# Antibody loops on a helical target, candidate by candidate

The target was a transcriptional regulator from Hyphomicrobiales, possibly just one domain of it, and the binder was an antibody Fv. All structures and binding effects described here were predicted; none were measured.

Target: MNIEEAVTAATAASGALLSCLGQPVVAYHITAIMRETDRSHARQMQLALLRRSIEALVDDGLEGTEAERFASQFNGCVGSAWDQLHPAGDTSH

Starting design: VH: EVQLVQSGAEVKKPGESLKISCKGSGYSLTNYLIGWVRQMPGKGLEWMGIIRPGKSKTRYSPSFQGQVTISADKSITTAYLQWSSLKASDTAMYYCARQDYFSIFDDYPLWGQGTLVTVSS VL: DIVMTQTPLSSPVTLGQPASISCRSSQSRVYKGYPLSVSWLQQRPGQPPRLLIYENNFRASGVPDRFSGSGAGTDFTLKISRVEAEDVGVYYCMQPVLGKWTFGGGTKVEIK

Folding the sequences together gives this model.
């Protein structure tokens, strides 16, 4: 399952998550994350991208409780896509 | 291909107004912010403020709030830094720099060449 | 407000020898409790700053591998494994929280 399929399968995806993943530069970063072979580097990139995405969305008006939901959904989607593309990898975050 | 080109050096007297510019090219695809940074002679970098031209949002460092005006004209991809009344202590190099919205790979990949402002009697 | 404190102020180094620059932040966290991250800039004499390291330890495009960044929490380090003549300049750490930048005071690297 690629990242697009993982997002589509998330039936409760928030508007903030969909807006973020619709940004071409975000898609580029996620692709770079999925191409990493070192899980530690991939996790560091994922955290950095999450932080920057929250900063940008808060600048656009994202509220605190919505930010928590966004963070959970973002990590869930990216982690699920990683696990699909790296089946010998870690079982959880 | 993306460049930030700043207006030329300025020699001014105290009390005069000034508006310097930072013109970018190639901004068609990415949300961005333009920040202004002061470097006094022989000193470090100081963040003055930032503008998001697409949203007309500005943010100032507390040290510079009320001291300068940051603005932009998105139709010509240009940001401005403006003083209504210059002081000798405004003598410095002024840089603009671009921060890409949502990007983590190049937080400050593009700096202007700088505009030297000299304010003396 | 976040304060970034750099040491040393000046680092004279013999060619080919290592240099190490320290940056300490007044906070370990930024918006919503996420860890603070640091970028490192190089400013050669007479030039604008340029990015060397982002997100603590990733090298920017075109930066030689003799430059490395490390650190977490409040303590961050830039290392140059073997200083070359072209490395002369002032190095700044900074935290790049979107739209609210904070710079360290700078460290001058020069050849002795």
């Amino acid at each position: 399952m690629n990242i697009e399929e993982a997002v589509t399968a998330a039936t409760a995806a928030s508007g903030a998550l969909l807006s973020c993943l619709g940004q071409p530069v975000v898609a580029y970063h996620i692709t770079a994350i999925m191409r990493e072979t070192d899980r530690s580097h991939a996790r560091q990139m994922q955290l950095a991208l999450l932080r920057r995405s929250i900063e940008a969305l808060v600048d656009d008006g994202l509220e605190g409780t919505e930010a928590e939901r966004f963070a959970s959904q973002f990590n869930g989607c990216v982690g699920s896509a990683w696990d699909q593309l790296h089946p010998a990898g870690d079982t959880s975050h | 291909e993306v460049q930030l080109v700043q207006s030329g050096a300025e020699v001014k007297k105290p009390g005069e107004s000034l508006k310097i510019s930072c013109k970018g090219s190639g901004y068609s695809l990415t949300n961005y912010l333009i920040g202004w940074v002061r470097q006094m002679p022989g000193k470090g970098l100081e963040w003055m403020g930032i503008i998001r031209p697409g949203k007309s949002k500005t943010r100032y460092s507390p040290s510079f709030q009320g001291q300068v005006t940051i603005s932009a004209d998105k139709s010509i991809t240009t940001a401005y830094l403006q003083w209504s009344s210059l002081k000798a202590s405004d003598t410095a190099m002024y840089y603009c720099a671009r921060q890409d919205y949502f990007s983590i790979f190049d937080d400050y990949p593009l700096w202007g060449q700088g505009t030297l402002v000299t304010v003396s009697s | 407000d976040i304060v970034m404190t750099q040491t040393p102020l000046s680092s004279p180094v013999t060619l080919g020898q290592p240099a190490s620059i320290s940056c300490r932040s007044s906070q370990s966290r930024v918006y919503k409790g996420y860890p603070l991250s640091v970028s490192w800039l190089q400013q050669r004499p007479g030039q604008p700053p340029r990015l060397l390291i982002y997100e603590n330890n990733f090298r920017a495009s075109g930066v030689p591998d003799r430059f490395s960044g490390s650190g977490a929490g409040t303590d961050f380090t830039l290392k140059i494994s073997r200083v070359e003549a072209e490395d002369v300049g002032v190095y700044y750490c900074m935290q790049p929280v979107l739209g609210k930048w904070t710079f360290g005071g700078g460290t001058k690297v020069e050849i002795k």

Residues are numbered sequentially along each chain, not by an antibody numbering scheme.

The starting design sat against a largely helical surface. Its heavy-chain CDR3 laid Phe102, Ile104 and Phe105 over a patch that included target Tyr28, His29, Leu49 and Ala56, while basic residues of heavy-chain CDR2 paired with target Asp59 and Asp60. Light-chain Tyr31 and Tyr34 lay against target Ile54, and light-chain Phe58 covered target Gln44 and Met45.

## 1. Heavy-chain S103F / light-chain V97M

With S103F/V97M, predicted affinity stayed about level. Heavy-chain Ser103 had made a backbone hydrogen bond to target Arg52, whereas phenylalanine leaned on target Val25, Tyr28 and His29, perhaps an even trade. Light-chain position 97 only grazed target Glu55 in either form. The start remained the running best.

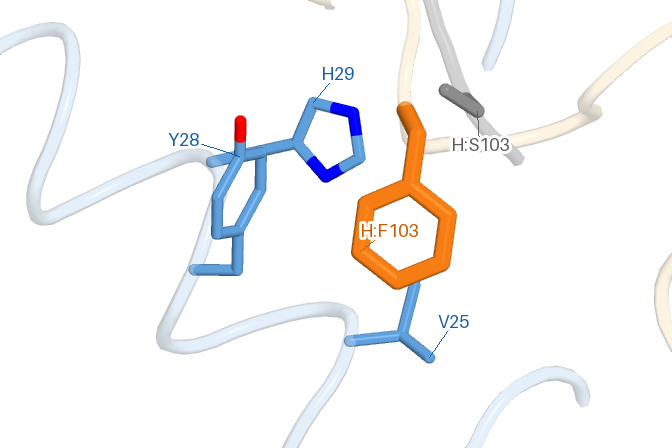
Heavy-chain S103F with target Val25, Tyr28 and His29, showing the old side chain in gray, the new in orange and target residues in blue. These views use one predicted model apiece and draw its polar contacts as dashes; the text goes by what most predictions agree on, which may be fewer bonds.

## 2. Heavy-chain S103E/I104V

If S103E/I104V was made, binding was expected to be comparable. Heavy-chain Glu103 gave up the bond to target Arg52. The shorter heavy-chain Val104 kept target Ala48 and Leu49 but exchanged His29 for Arg52. The pair was not kept.

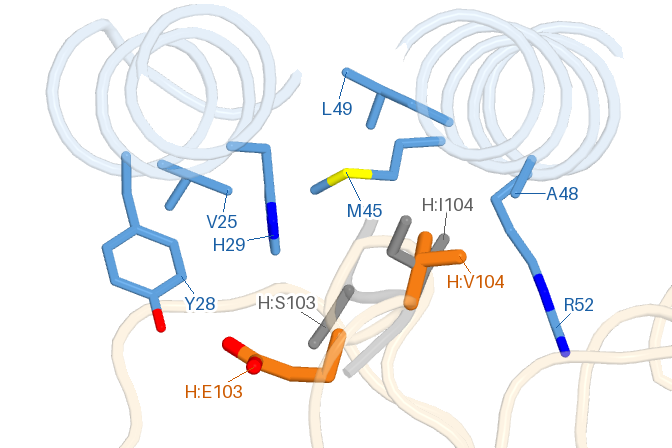
Heavy-chain S103E/I104V with target Tyr28, His29, Ala48, Leu49 and Arg52.

## 3. Light-chain G33F/P35V

Computationally, the candidate carrying G33F/P35V bound far better than the running best. Light-chain Gly33 had lacked any steady contact, but Phe33 rested against target Glu68 and made a backbone hydrogen bond to it. Light-chain Val35 formed a backbone hydrogen bond to target Arg51, which proline had only brushed.

Replacing glycine restricts a backbone, and replacing proline frees an amide hydrogen, so the loop may have settled into a better shape. Both replacements were carried forward.

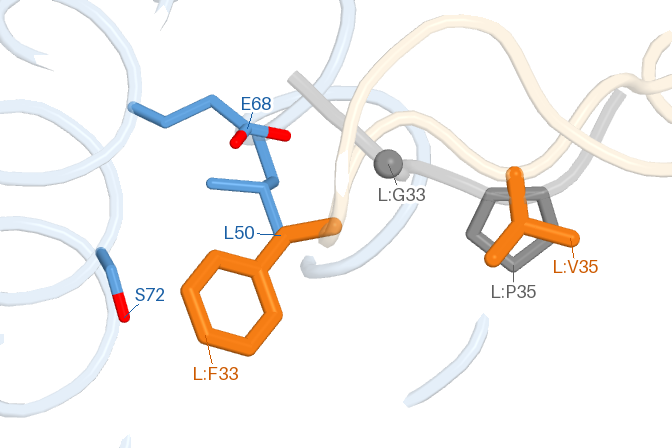
Light-chain G33F/P35V with target Leu50, Glu68 and Ser72, the old binder laid onto the new pose.

## 4. Light-chain V35W

The computed verdict on V35W was weaker binding. Tryptophan kept the backbone bond to target Arg51, but light-chain Phe33 and Tyr34 lost theirs to target Glu68. The bulky ring probably disturbed the loop, and valine stayed.

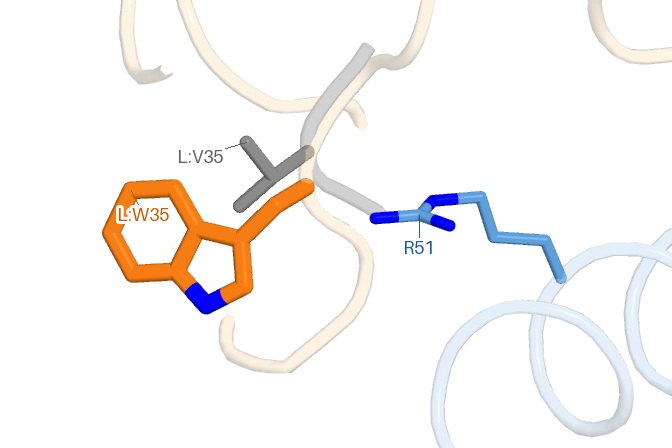
Light-chain V35W with target Arg51.

## 5. Light-chain Y34R/S37T

Given Y34R/S37T, the Fv was predicted to bind far less readily. Light-chain Tyr34 had covered target Arg51, Ile54 and Glu55 and hydrogen-bonded to the last, while light-chain Ser37 had scarcely reached target Arg51. This candidate could not be placed reliably, so its contacts were unknown. Putting arginine beside target Arg51 was a plausible problem, though neither replacement was tested alone. Both were dropped.

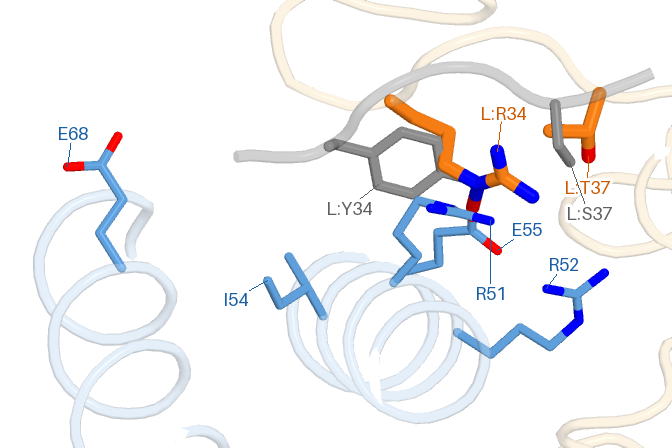
Light-chain Y34R/S37T with target Arg51, Arg52, Ile54, Glu55 and Glu68.

## 6. Heavy-chain S103D

S103D left predicted affinity essentially flat. In the running best, heavy-chain Ser103 only skimmed target His29 and Arg52. Aspartate touched and hydrogen-bonded to target Tyr28, but heavy-chain Phe102 lost target His29, possibly offsetting the gain. Serine was retained.

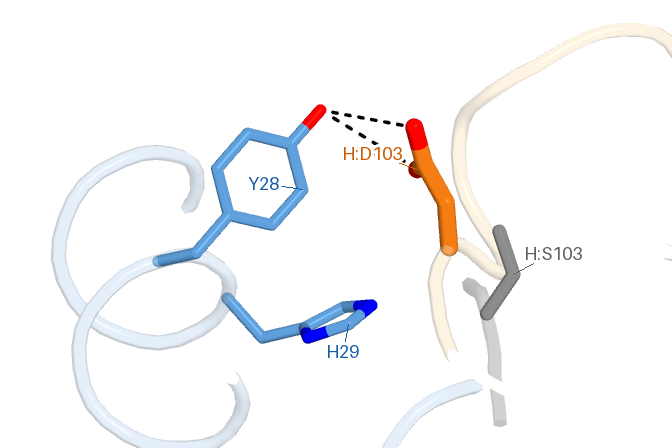
Heavy-chain S103D with target Tyr28 and His29.

## 7. Light-chain F33G

Once F33G was made, binding was expected to be poorer. Glycine found a backbone hydrogen bond to target Asn75 but surrendered both the packing and the bond at target Glu68. Because light-chain Val35 was still present, this reversal indicated that Phe33 contributed in its own right, and it stayed.

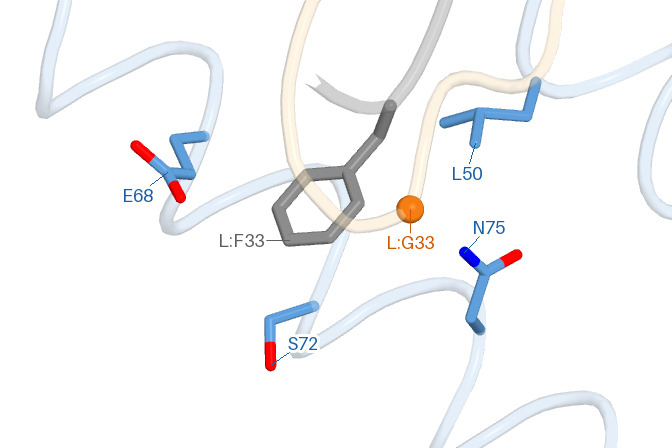
Light-chain F33G with target Leu50, Glu68, Ser72 and Asn75.

## 8. Light-chain V35A

In the calculations, V35A compared unfavorably with the running best. Alanine lost valine's backbone bond to target Arg51, and the bonds from light-chain Phe33 and Tyr34 to target Glu68 disappeared again. With both a larger and a smaller residue faring worse, the retained valine seemed well sized to support this loop.

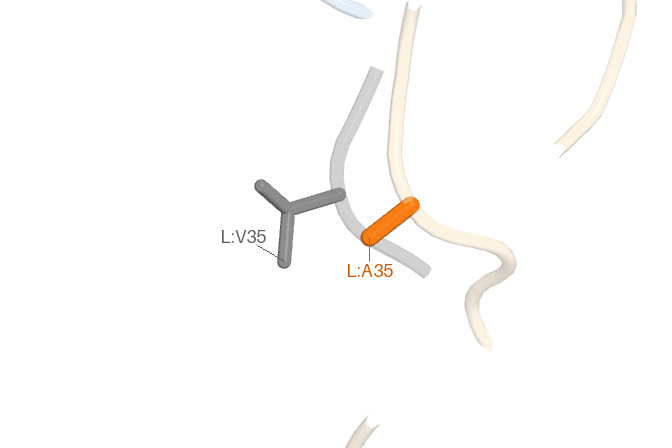
Light-chain V35A, with no target residue near enough to draw.

## 9. Heavy-chain Y101R / light-chain L36T

For Y101R/L36T, modelled binding worsened. Heavy-chain Tyr101 had touched target Leu21 and hydrogen-bonded to target Asp59; arginine instead contacted target Ala56 and formed salt bridges with Asp59 and Asp60. Light-chain Thr36 lost leucine's marginal contact with target Arg51, and light-chain Lys32 lost its backbone bond to target Glu68. Either replacement could have been responsible, and the pair was set aside despite its new salt bridges.

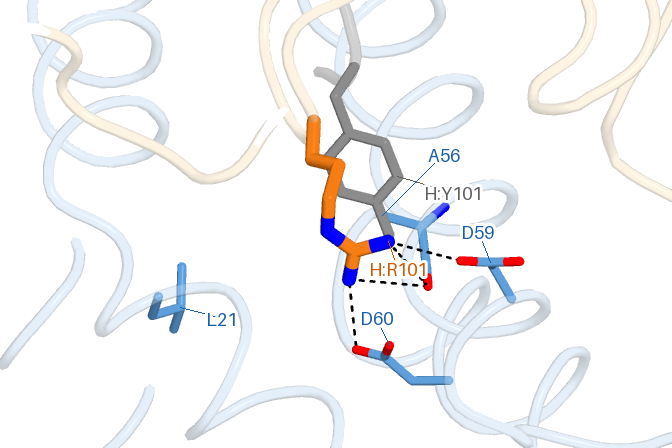
Heavy-chain Y101R with target Leu21, Ala56, Asp59 and Asp60.

## 10. Heavy-chain I104L

Carrying I104L, the Fv was predicted to bind much as before. Isoleucine had reached target His29, Ile33, Met45, Ala48 and Leu49, of which leucine kept only His29. New contacts elsewhere, including heavy-chain Phe102 against target Tyr28, may have compensated. The running best was unchanged.

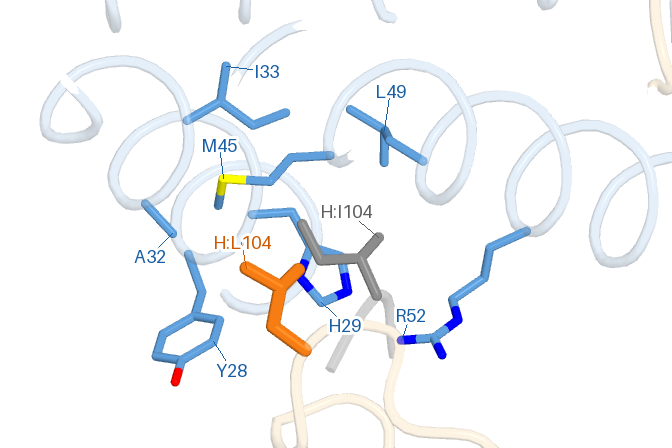
Heavy-chain I104L with target Tyr28, His29, Ile33, Met45 and Leu49.

## 11. Heavy-chain D107E / light-chain F58K

With D107E/F58K, predicted affinity fell sharply. Heavy-chain Asp107 had formed a salt bridge with target Arg52, and light-chain Phe58 had lain against target His41 and Gln44. Neither new residue held a steady contact. The cost could not be divided between the lost charge pair and the lost aromatic packing, and neither replacement was kept.

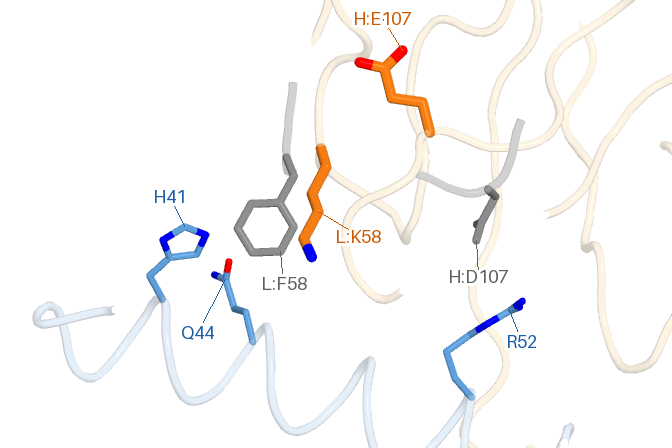
Heavy-chain D107E and light-chain F58K with target His41, Gln44 and Arg52.

## 12. Heavy-chain P109L

When P109L was made, binding was expected to be better. Neither proline nor leucine steadily touched the target, so direct contact did not explain the result. However, neighboring heavy-chain Tyr108 now rested on target Arg52, and light-chain Ser37 on target Arg51. Removing proline may have let CDR3 adjust its shape. This candidate became the running best.

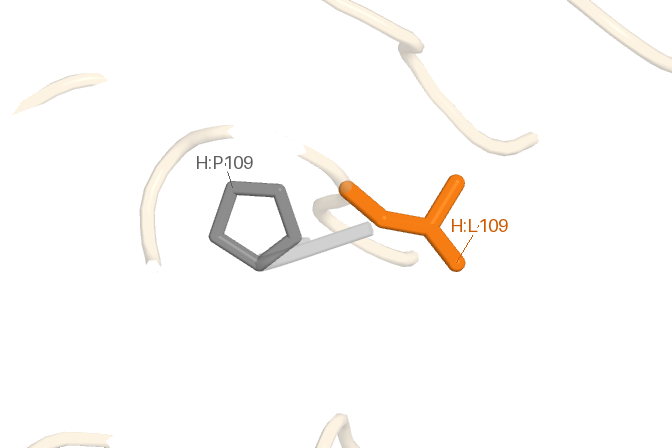
Heavy-chain P109L, with no target residue close enough to show.

## 13. Heavy-chain Y108L

Computationally, the Y108L candidate bound far worse than the running best. Leucine lost tyrosine's contact with target Arg52, and heavy-chain Phe102 came away from target His29, Leu49 and Arg52. An aromatic ring can lie against arginine's flat, charged group in a way leucine cannot, which may explain the loss. Tyrosine stayed.

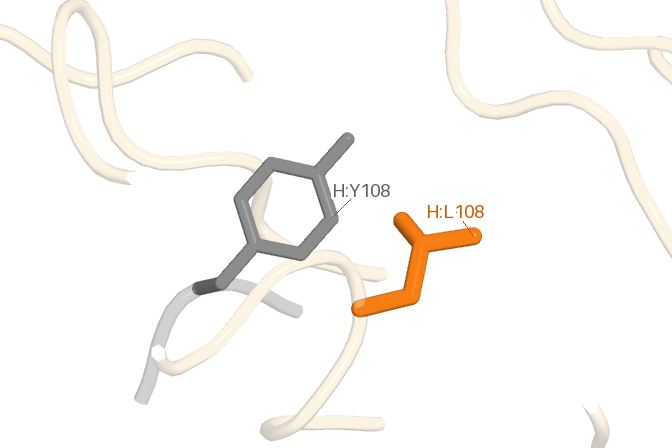
Heavy-chain Y108L, the old binder laid onto the new pose, with no target residue near enough to draw.

## 14. Heavy-chain Y108L / light-chain Y31F

The predicted verdict on Y108L/Y31F was much weaker binding. Heavy-chain Leu108 again missed target Arg52. Light-chain Phe31 kept target Ile54 but lost tyrosine's contacts with target Gly64 and Glu68. Since Y108L alone had been very costly, the rejected pair said little about the missing light-chain hydroxyl.

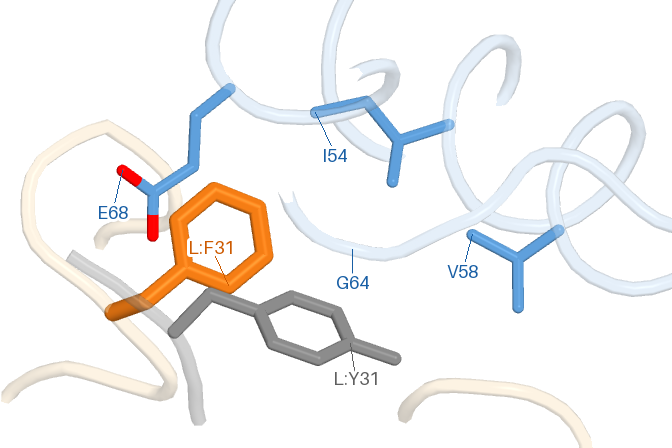
Light-chain Y31F with target Ile54, Val58, Gly64 and Glu68.

## 15. Heavy-chain Y108S

Given Y108S, the modelled Fv bound far less readily. Serine also failed to hold target Arg52, and heavy-chain Phe102 again lost target His29 and Leu49. A small polar residue thus fared poorly just as an aliphatic one had, suggesting that tyrosine's ring mattered. The running best stood.

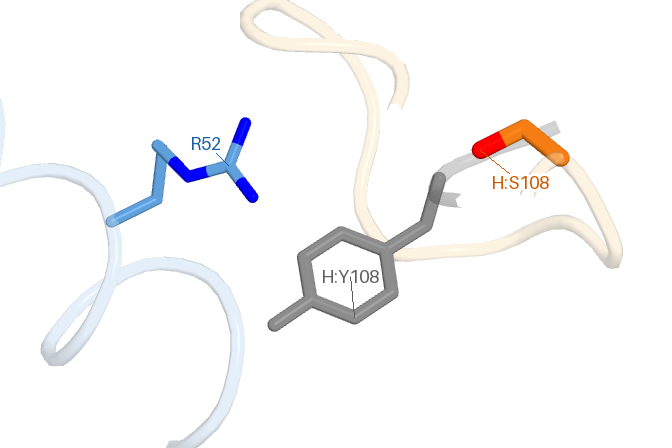
Heavy-chain Y108S with target Arg52.

## 16. Light-chain Y34L

Y34L lowered predicted affinity. Leucine kept target Arg51 and Ile54 and added Leu50, but lacked the hydrogen bonds to target Glu55 and Glu68. Heavy-chain Phe102 also lost contacts. Hydrophobic packing apparently supplied only part of what tyrosine offered, and the replacement was dropped.

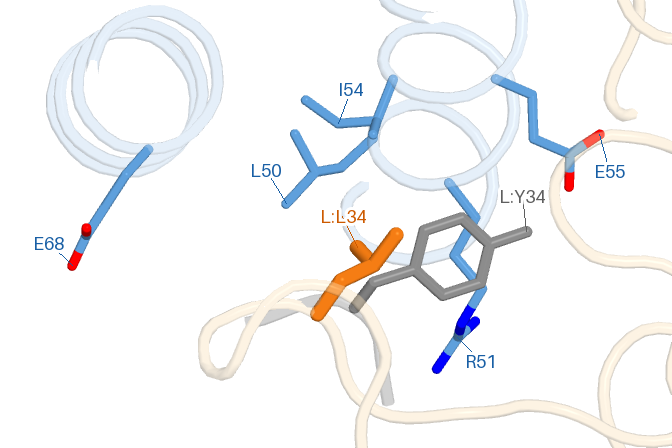
Light-chain Y34L with target Leu50, Arg51, Ile54, Glu55 and Glu68.

## What the predictions favored

The best design overall was candidate 12, which combined light-chain G33F/P35V with heavy-chain P109L. It was predicted to bind far better than the start, with a confidently modelled interface.

Final design: VH: EVQLVQSGAEVKKPGESLKISCKGSGYSLTNYLIGWVRQMPGKGLEWMGIIRPGKSKTRYSPSFQGQVTISADKSITTAYLQWSSLKASDTAMYYCARQDYFSIFDDYLLWGQGTLVTVSS VL: DIVMTQTPLSSPVTLGQPASISCRSSQSRVYKFYVLSVSWLQQRPGQPPRLLIYENNFRASGVPDRFSGSGAGTDFTLKISRVEAEDVGVYYCMQPVLGKWTFGGGTKVEIK

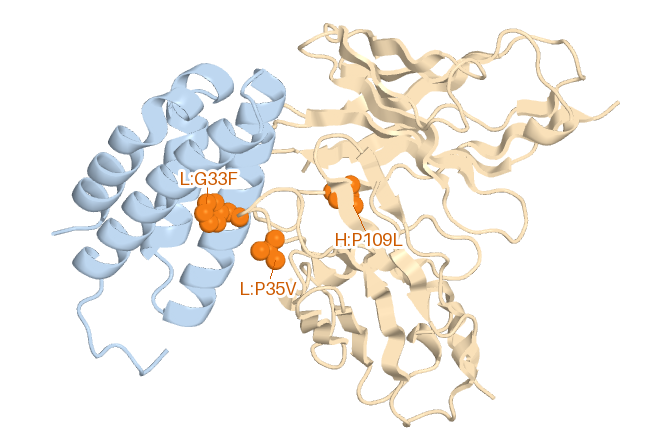
The final complex, with the target in pale blue, the binder in pale orange and side chains that differ from the start as orange spheres.

In the light chain, the predictions favored an aromatic CDR1 whose backbone could bond to target Glu68 and Arg51. That meant phenylalanine at 33, tyrosine at 34 for both packing and a hydrogen bond to target Glu55, and medium-sized valine at 35.

In the heavy chain, they favored tyrosine at 108 against target Arg52, with leucine rather than proline beside it. Hydrophobic Phe102, Ile104 and Phe105 of that chain covered the patch around target His29. Position 103 tolerated varied side chains, and 104 accepted other aliphatic ones, without gain.

The predictions argued against glycine at light-chain 33, leucine at 34, alanine or tryptophan at 35, and leucine or serine at heavy-chain 108. Every candidate that swapped an interface aromatic for a positive charge also lost ground, though each carried a second replacement. Even near the target's acidic residues, keeping the rings was the safer predicted choice.